# Reshaping a nanobody against a DUF4160 protein

The starting design is a 119-residue nanobody that sits across the strands of a DUF4160 domain-containing protein from unclassified Acidobacteriota. Every structure here is a computer model, and every binding outcome a prediction drawn from it.

Target: MPTFVRRGGFEIRIYTLDHPPPHVHVFKAGAILKVDLSTCLVTEIAGDISDRNVRRAERLVAAHAEGLRQEWETLHGQE

Starting design: QVQLVESGGGLVQAGGSLRLSCAASGITDSILFMGWYRQAPGKERELVAGIMLSDGSTYYADSVKGRFTISRDNAKNTVYLQMNSLKPEDTAVYYCAAYEDGGGLKSYWGQGTQVTVSS

Predicted structure:
């Protein structure tokens, strides 16, 4: 699973064997956040992470949203 | 269901070594990450070391870099933490964790193993 963005201890990854709706996984300090690409909001969390870092992850995804949505389509687009 | 069993904790003098093992059962292709966390009394649980199962990328807390090594044996579904040059500040309960996304993101935690480093 390739890392798409790495900044400030955050890594954004797109899982190639995944299903809609479009989302990314963000890794930070041992936690994984599932972030919906249409809203750029965290929907699920595994591990321990502060509310502050949840918001920072959401902002980072939002800043890269168009590129992430395009990469999702490249990896999971039909036809 | 993923189940994690830690072993290898104990009492050791500063400068010594321990090797922790985390045996996993119920592992599926949906497991994204396995790692070791520690929690000392009165402190928040923190990542010590982790490995992404998709590409083998490893992560270490700054406080353990150069001293601890995470590894895995795919044939046994086991993750190891080799802990060298132990310091009293490494004293904590060490937990193995695994994260799975099979359509919903789940975390699994072992019961923990105590590591005590005396000076």
């Amino acid at each position: 699973m390739p890392t798409f963005v790495r900044r400030g201890g955050f890594e954004i990854r797109i899982y190639t064997l995944d299903h809609p709706p479009p989302h990314v996984h963000v890794f930070k300090a041992g936690a994984i956040l599932k972030v919906d690409l249409s809203t750029c909001l965290v929907t699920e969390i595994a591990g321990d992470i502060s509310d502050r870092n949840v918001r920072r992850a959401e902002r980072l995804v939002a800043a890269h949203a168009e590129g992430l949505r395009q990469e999702w389509e490249t990896l999971h687009g039909q036809e | 269901q993923v189940q994690l069993v830690e072993s290898g904790g104990g009492l050791v003098q500063a400068g010594g070594s321990l090797r922790l093992s985390c045996a996993a059962s119920g592992i599926t292709d949906s497991i994204l990450f396995m790692g070791w966390y520690r929690q000392a009394p009165g402190k928040e649980r923190e990542l010590v070391a982790g490995i992404m199962l998709s590409d083998g990328s490893t992560y270490y807390a700054d406080s353990v870099k150069g001293r601890f090594t995470i590894s895995r044996d795919n044939a046994k579904n086991t993750v190891y933490l080799q802990m060298n040059s132990l310091k009293p500040e490494d004293t904590a309960v060490y937990y193995c964790a695994a994260y799975e996304d099979g359509g919903g993101l789940k975390s699994y935690w072992g019961q923990g193993t105590q590591v005590t480093v005396s000076s």

Numbering is sequential along each chain, with no antibody scheme. The binder's CDR1 covers target Tyr15, His25, Phe27 and Ile32, while CDR2 faces target Glu11, Arg13 and Phe27. CDR3 reaches target His25, Ile32, Lys34 and the strand from Glu44 to Ala46. From the framework, Tyr37 hydrogen-bonds to the target's Gly30 backbone, and Arg45 pairs with its Asp48.

Each candidate alters the running best, initially this design, and replaces it only by improving on it. Substituted residues are always the binder's.

## 1. D29Q, L32T, Y59F

Q: In CDR1, Asp29 grazes target Tyr15, and Leu32 rests on Tyr15, His25 and Ile32. CDR2's Tyr59 hydrogen-bonds to target Glu11 and Arg13 and lies against Phe27. What follows from D29Q, L32T and Y59F?

A: The modelled interface deteriorates sharply, leaving no reliable pose. Lost nonpolar bulk at 32 or the missing hydroxyl at 59 could be responsible.

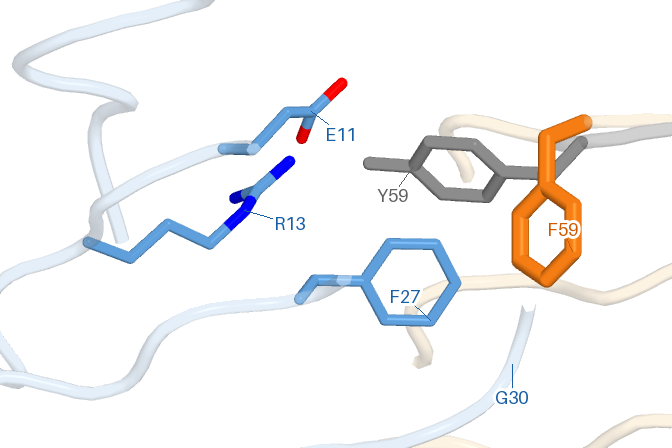
Y59F laid onto the earlier pose near target Glu11, Arg13 and Phe27, with the old side chain gray, the new orange and target residues blue. The close-ups each come from a single predicted structure, whose polar contacts are dashed; a bond that most other predictions lack is treated as absent in the text.

## 2. S54K, Y59V, D101N

Q: CDR2's Ser54 brushes target Arg13, beside Tyr59's contacts. CDR3's Asp101, though near target Asp18, salt-bridges Lys34 and hydrogen-bonds to His25. How do S54K, Y59V and D101N fare?

A: The modelled interface deteriorates badly, and placement becomes uncertain. Lysine may repel Arg13, valine lacks tyrosine's reach, and asparagine cannot form a salt bridge; their effects cannot be separated.

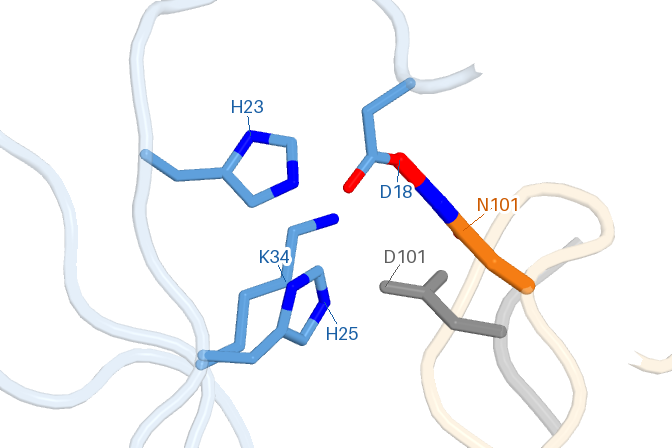
D101N beside target Asp18, His25 and Lys34.

## 3. S57D

Q: Ser57 in CDR2 only skims target Arg13. What does S57D do?

A: The modelled interface deteriorates. Aspartate salt-bridges target Arg6 and Arg13 but sits close to Glu11, and binder Ser107 leaves target Ala46. Repulsion between the acids may outweigh the new bridges.

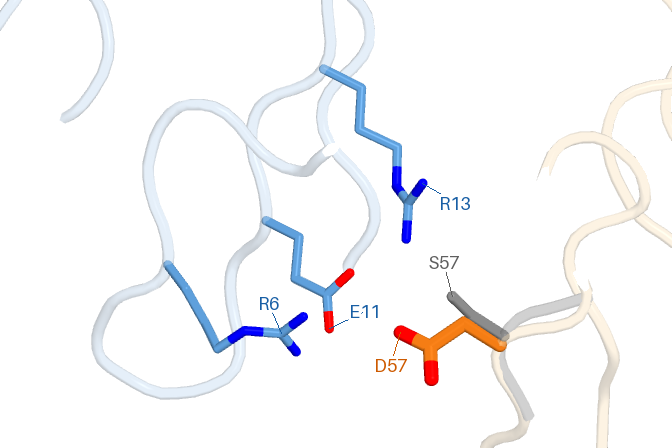
S57D among target Arg6, Glu11 and Arg13.

## 4. D101K

Q: Asp101 lies between an opposite charge, target Lys34, and a like one, Asp18. What if D101K reverses its sign?

A: A steep deterioration leaves the modelled interface without a dependable pose. Pairing with Lys34 probably matters more than relief near Asp18.

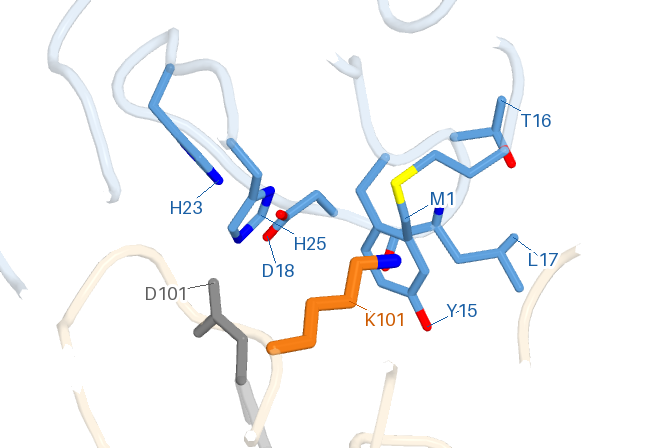
D101K laid onto the earlier pose near target Asp18, His23 and His25.

## 5. F33Q, S107D

Q: CDR1's Phe33 meets target Phe27, and CDR3's Ser107 touches target Ala46. What comes of F33Q with S107D?

A: The modelled interface deteriorates greatly, with no settled arrangement. Both substitutions put more polar groups against nonpolar partners, so either could be costly.

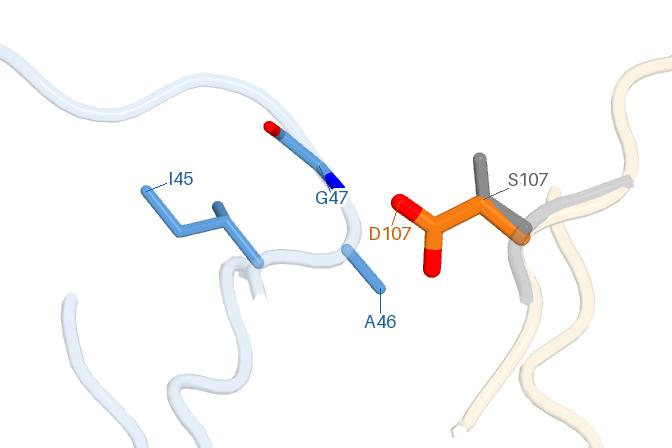
S107D laid onto the earlier pose by target Ile45, Ala46 and Gly47.

## 6. S57D, L105H

Q: Ser57 skims target Arg13. CDR3's Leu105 nestles against target Ile32, Glu44, Ile45 and Ala46, its backbone hydrogen-bonded to Glu44. Where do S57D and L105H lead?

A: The modelled interface deteriorates severely, and no trustworthy pose emerges. S57D alone does less harm, suggesting that polar histidine suits this largely greasy spot poorly.

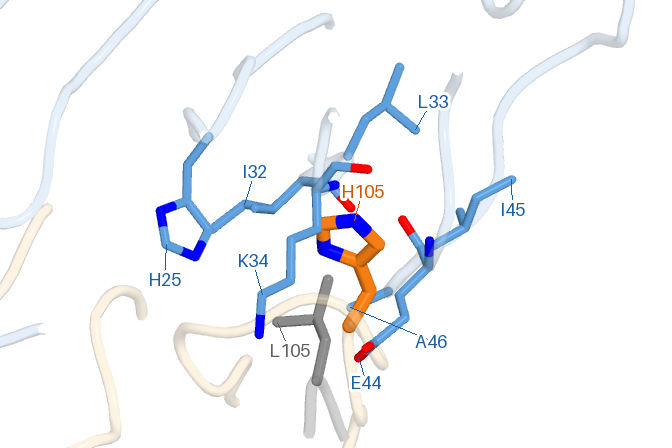
L105H laid onto the earlier pose near target Ile32, Glu44 and Ala46.

## 7. Y59L, L105M

Q: Tyr59 engages target Glu11, Arg13 and Phe27, while Leu105 covers Ile32 and the Glu44 strand. What happens with Y59L and L105M?

A: The modelled interface deteriorates. Leu59 merely grazes Glu11. Met105 keeps the backbone bond, exchanging target Ile45 for Lys34. Among other shifts, binder Arg45 loses its bridge to target Asp48. Tyrosine's vanished contacts seem the likelier cause.

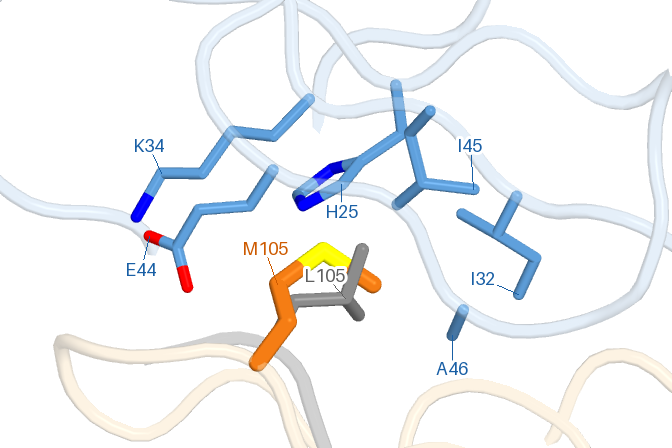
L105M beside target Ile32, Lys34, Glu44 and Ala46.

## 8. L32W

Q: Leu32 fits against target Tyr15, His25 and Ile32. How does the larger ring of L32W fare?

A: Here the modelled interface deteriorates drastically, yielding no credible pose. Tryptophan is probably too bulky for the space.

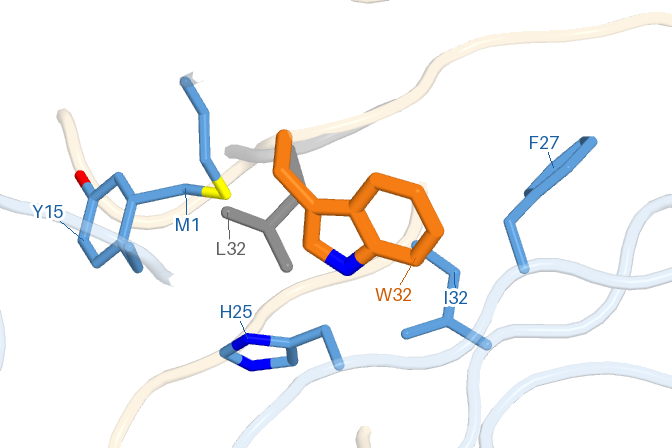
L32W laid onto the earlier pose among target Tyr15, His25 and Ile32.

## 9. D29K, D101E

Q: Asp29 scarcely reaches target Tyr15, whereas Asp101 bonds with His25 and Lys34. What is the effect of D29K plus D101E?

A: The modelled interface deteriorates heavily, and docking is uncertain. Glutamate keeps the charge, so its extra length may spoil the geometry, though Lys29 could also be at fault.

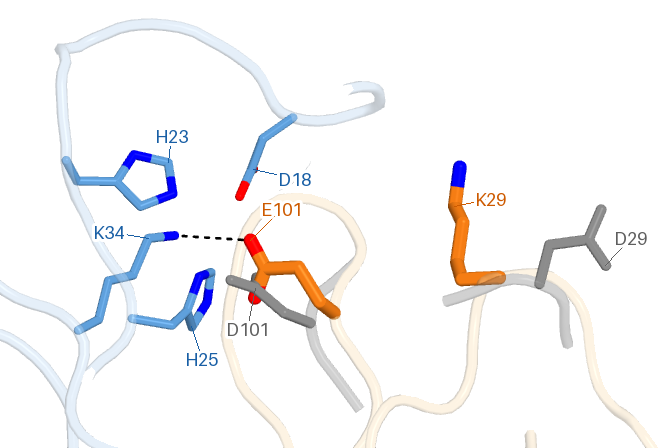
D101E, from the candidate also carrying D29K, near target Asp18, His25 and Lys34.

## 10. S54Y, D55Q

Q: In CDR2, Ser54 brushes target Arg13 and Asp55 salt-bridges it. What do S54Y and D55Q bring?

A: The modelled interface deteriorates. Tyr54 reaches target Met1 and Tyr15, but Gln55 simply leans on Arg13. Binder Phe33 slips off target Phe27, and binder Tyr37 off Gly30. The added packing apparently cannot repay these losses and the broken bridge.

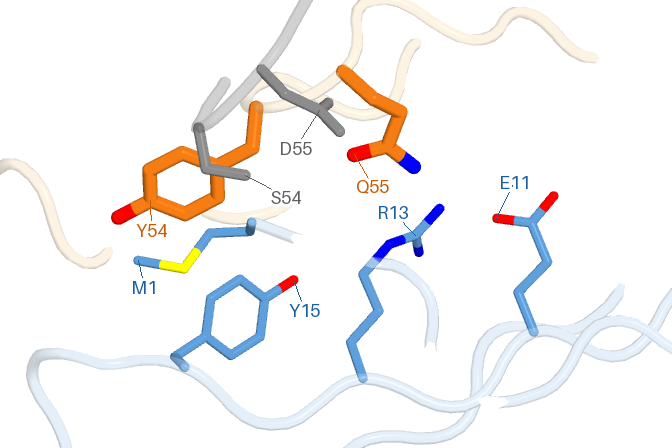
D55Q and S54Y with target Met1, Arg13 and Tyr15.

## 11. D101Y

Q: Asp101 offers a small acid to target His25 and Lys34. What if D101Y offers an aromatic ring?

A: The modelled interface deteriorates profoundly, with no convincing pose. Every replacement tried here fits the inference that this site needs both negative charge and short reach.

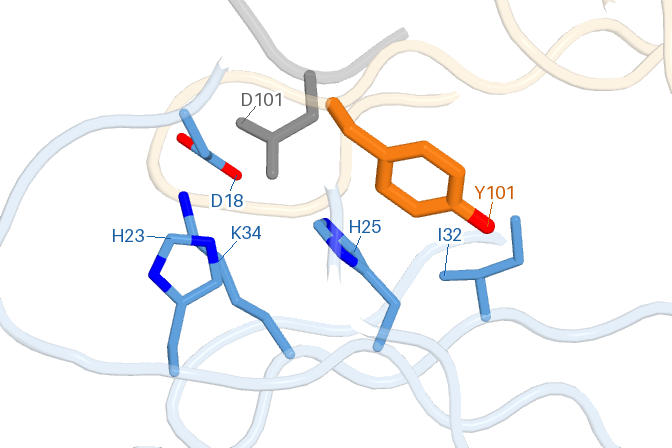
D101Y laid onto the earlier pose near target Asp18, His25 and Lys34.

## 12. D29S, Y99K, L105M

Q: Asp29 grazes target Tyr15, and Leu105 lines the Glu44 strand. CDR3's Tyr99 hydrogen-bonds to the target's Gly30 backbone and covers Ile32, Ala46 and Gly47. What results from D29S, Y99K and L105M?

A: Deterioration of the modelled interface is severe, and its pose unresolved. Met105 allows a pose in candidate 7, so burying lysine's charge is a plausible cause, although Ser29 is not excluded.

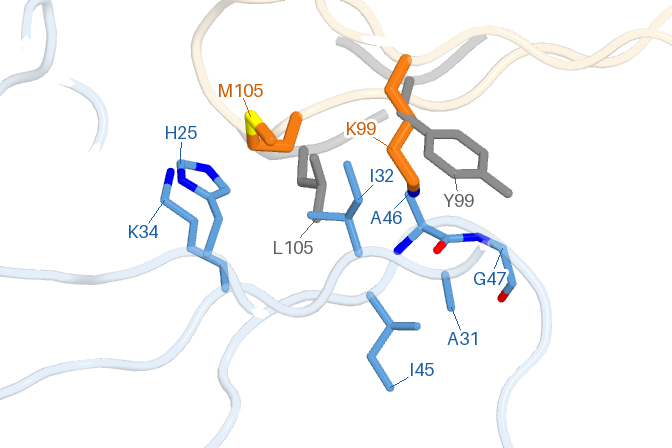
L105M and Y99K laid onto the earlier pose near target Ile32, Lys34 and Ala46.

## 13. M52F

Q: Met52 in CDR2 rests on target Phe27. What does M52F change?

A: The modelled interface improves, making this the running best. Phe52 contacts both Phe27 and Arg13, and binder Ser57 gains a hydrogen bond to target Arg13, while some contacts elsewhere lapse. A flat ring likely suits both the aromatic neighbour and arginine's planar, charged tip.

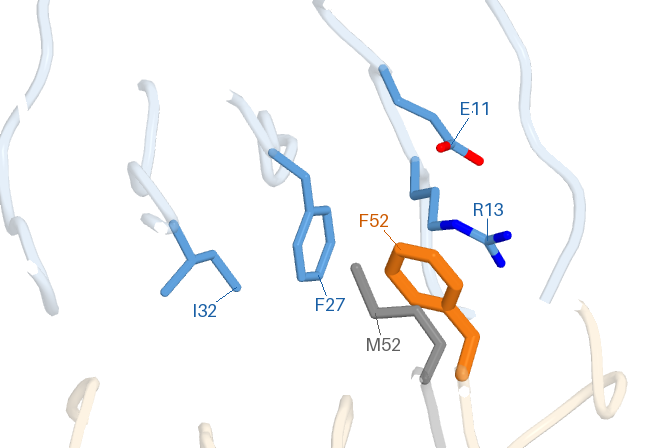
M52F beside target Arg13 and Phe27.

## 14. S57R, G104T

Q: Ser57 now hydrogen-bonds to target Arg13, and CDR3's Gly104 lightly touches target Lys34 and Glu44. How do S57R and G104T fare?

A: The modelled interface improves, and both join Phe52 in the running best. Arg57 salt-bridges Glu11 despite nearby target Arg6 and Arg13, and binder Leu47 and Tyr59 gain packing on target Phe27. Thr104 remains peripheral, so arginine seems the likelier contributor, without being isolated.

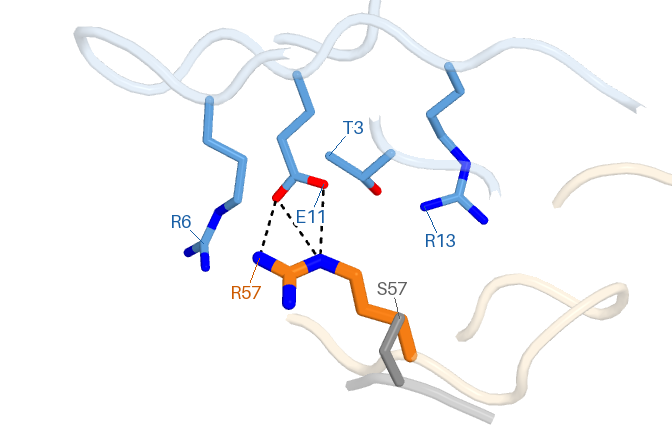
S57R among target Arg6, Glu11 and Arg13.

## 15. R57D

Q: Arg57 pairs with target Glu11 while close to Arg6 and Arg13. What if R57D switches partners?

A: The modelled interface deteriorates, so Arg57 stays. Aspartate bridges both arginines but approaches Glu11, as in candidate 3. Binder Leu32 and Phe33 lose target Ile32, and Tyr59 loses Phe27. These bridges may come at the expense of packing.

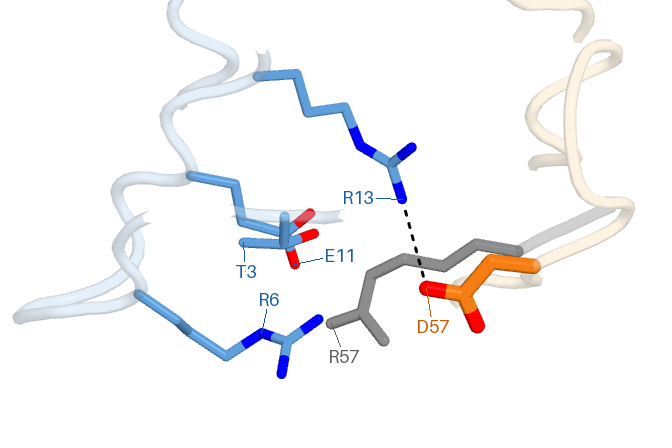
R57D among target Arg6, Glu11 and Arg13.

## 16. S30Y, S54A, Y99F

Q: CDR1's Ser30 has no lasting contact. Ser54 now hydrogen-bonds to target Arg13 and touches Tyr15. Tyr99 bonds to the target's Gly30 backbone and covers Ala31, Ile32 and Ala46. What follows from S30Y, S54A and Y99F?

A: The modelled interface improves, and all three are kept. Tyr30 just reaches target Leu17, Ala54 retains Tyr15, and Phe99 retains Ile32 and Ala46. The lost hydrogen bonds appear dispensable, but the contacts do not explain the gain.

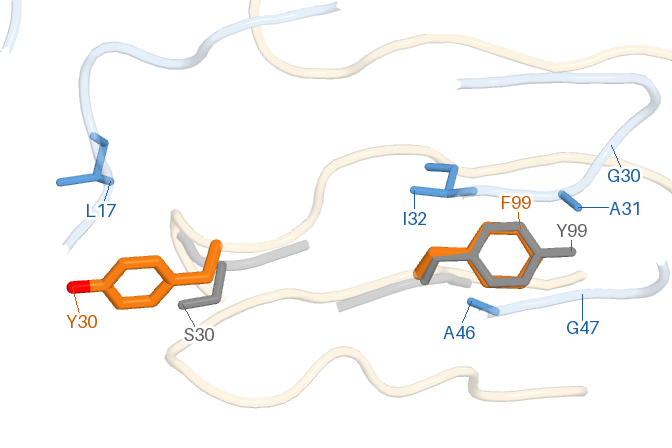
Y99F and S30Y with target Leu17, Gly30, Ile32 and Ala46.

## What this target wants

The best design overall is candidate 16, carrying S30Y, M52F, S54A, S57R, Y99F and G104T. Its modelled interface is confidently placed and greatly improved over the start.

Final design: QVQLVESGGGLVQAGGSLRLSCAASGITDYILFMGWYRQAPGKERELVAGIFLADGRTYYADSVKGRFTISRDNAKNTVYLQMNSLKPEDTAVYYCAAFEDGGTLKSYWGQGTQVTVSS

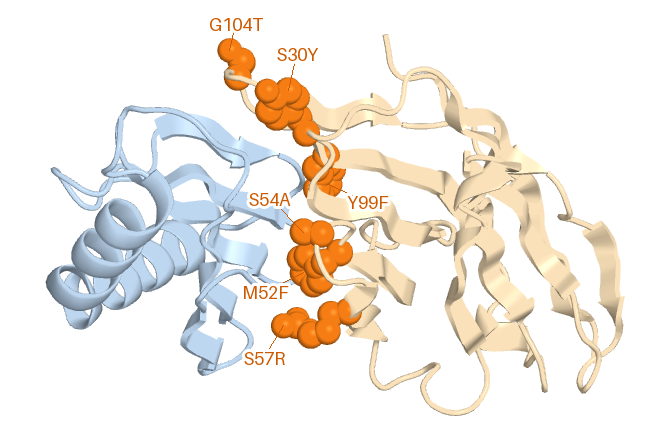
The final complex, target pale blue and binder pale orange, with side chains that differ from the start as orange spheres.

The predictions favor nonpolar cover for target Phe27 and Ile32: aromatic rings at binder positions 33, 52, 59 and 99, and leucines at 32 and 105. Of these, phenylalanine at 52 is the one gain shown in isolation.

Around that cover, they favor binder Asp101 against target His25 and Lys34, Asp55 against Arg13, and Arg57 against Glu11. The framework's Tyr37 and Arg45 keep their holds on target Gly30 and Asp48.

They disfavor replacing binder Asp101, tryptophan at 32, and aspartate at 57, despite its salt bridges. More tentatively, since those substitutions come in combinations, they argue against shrinking Tyr59 or putting polar side chains at 33, 99 or 105.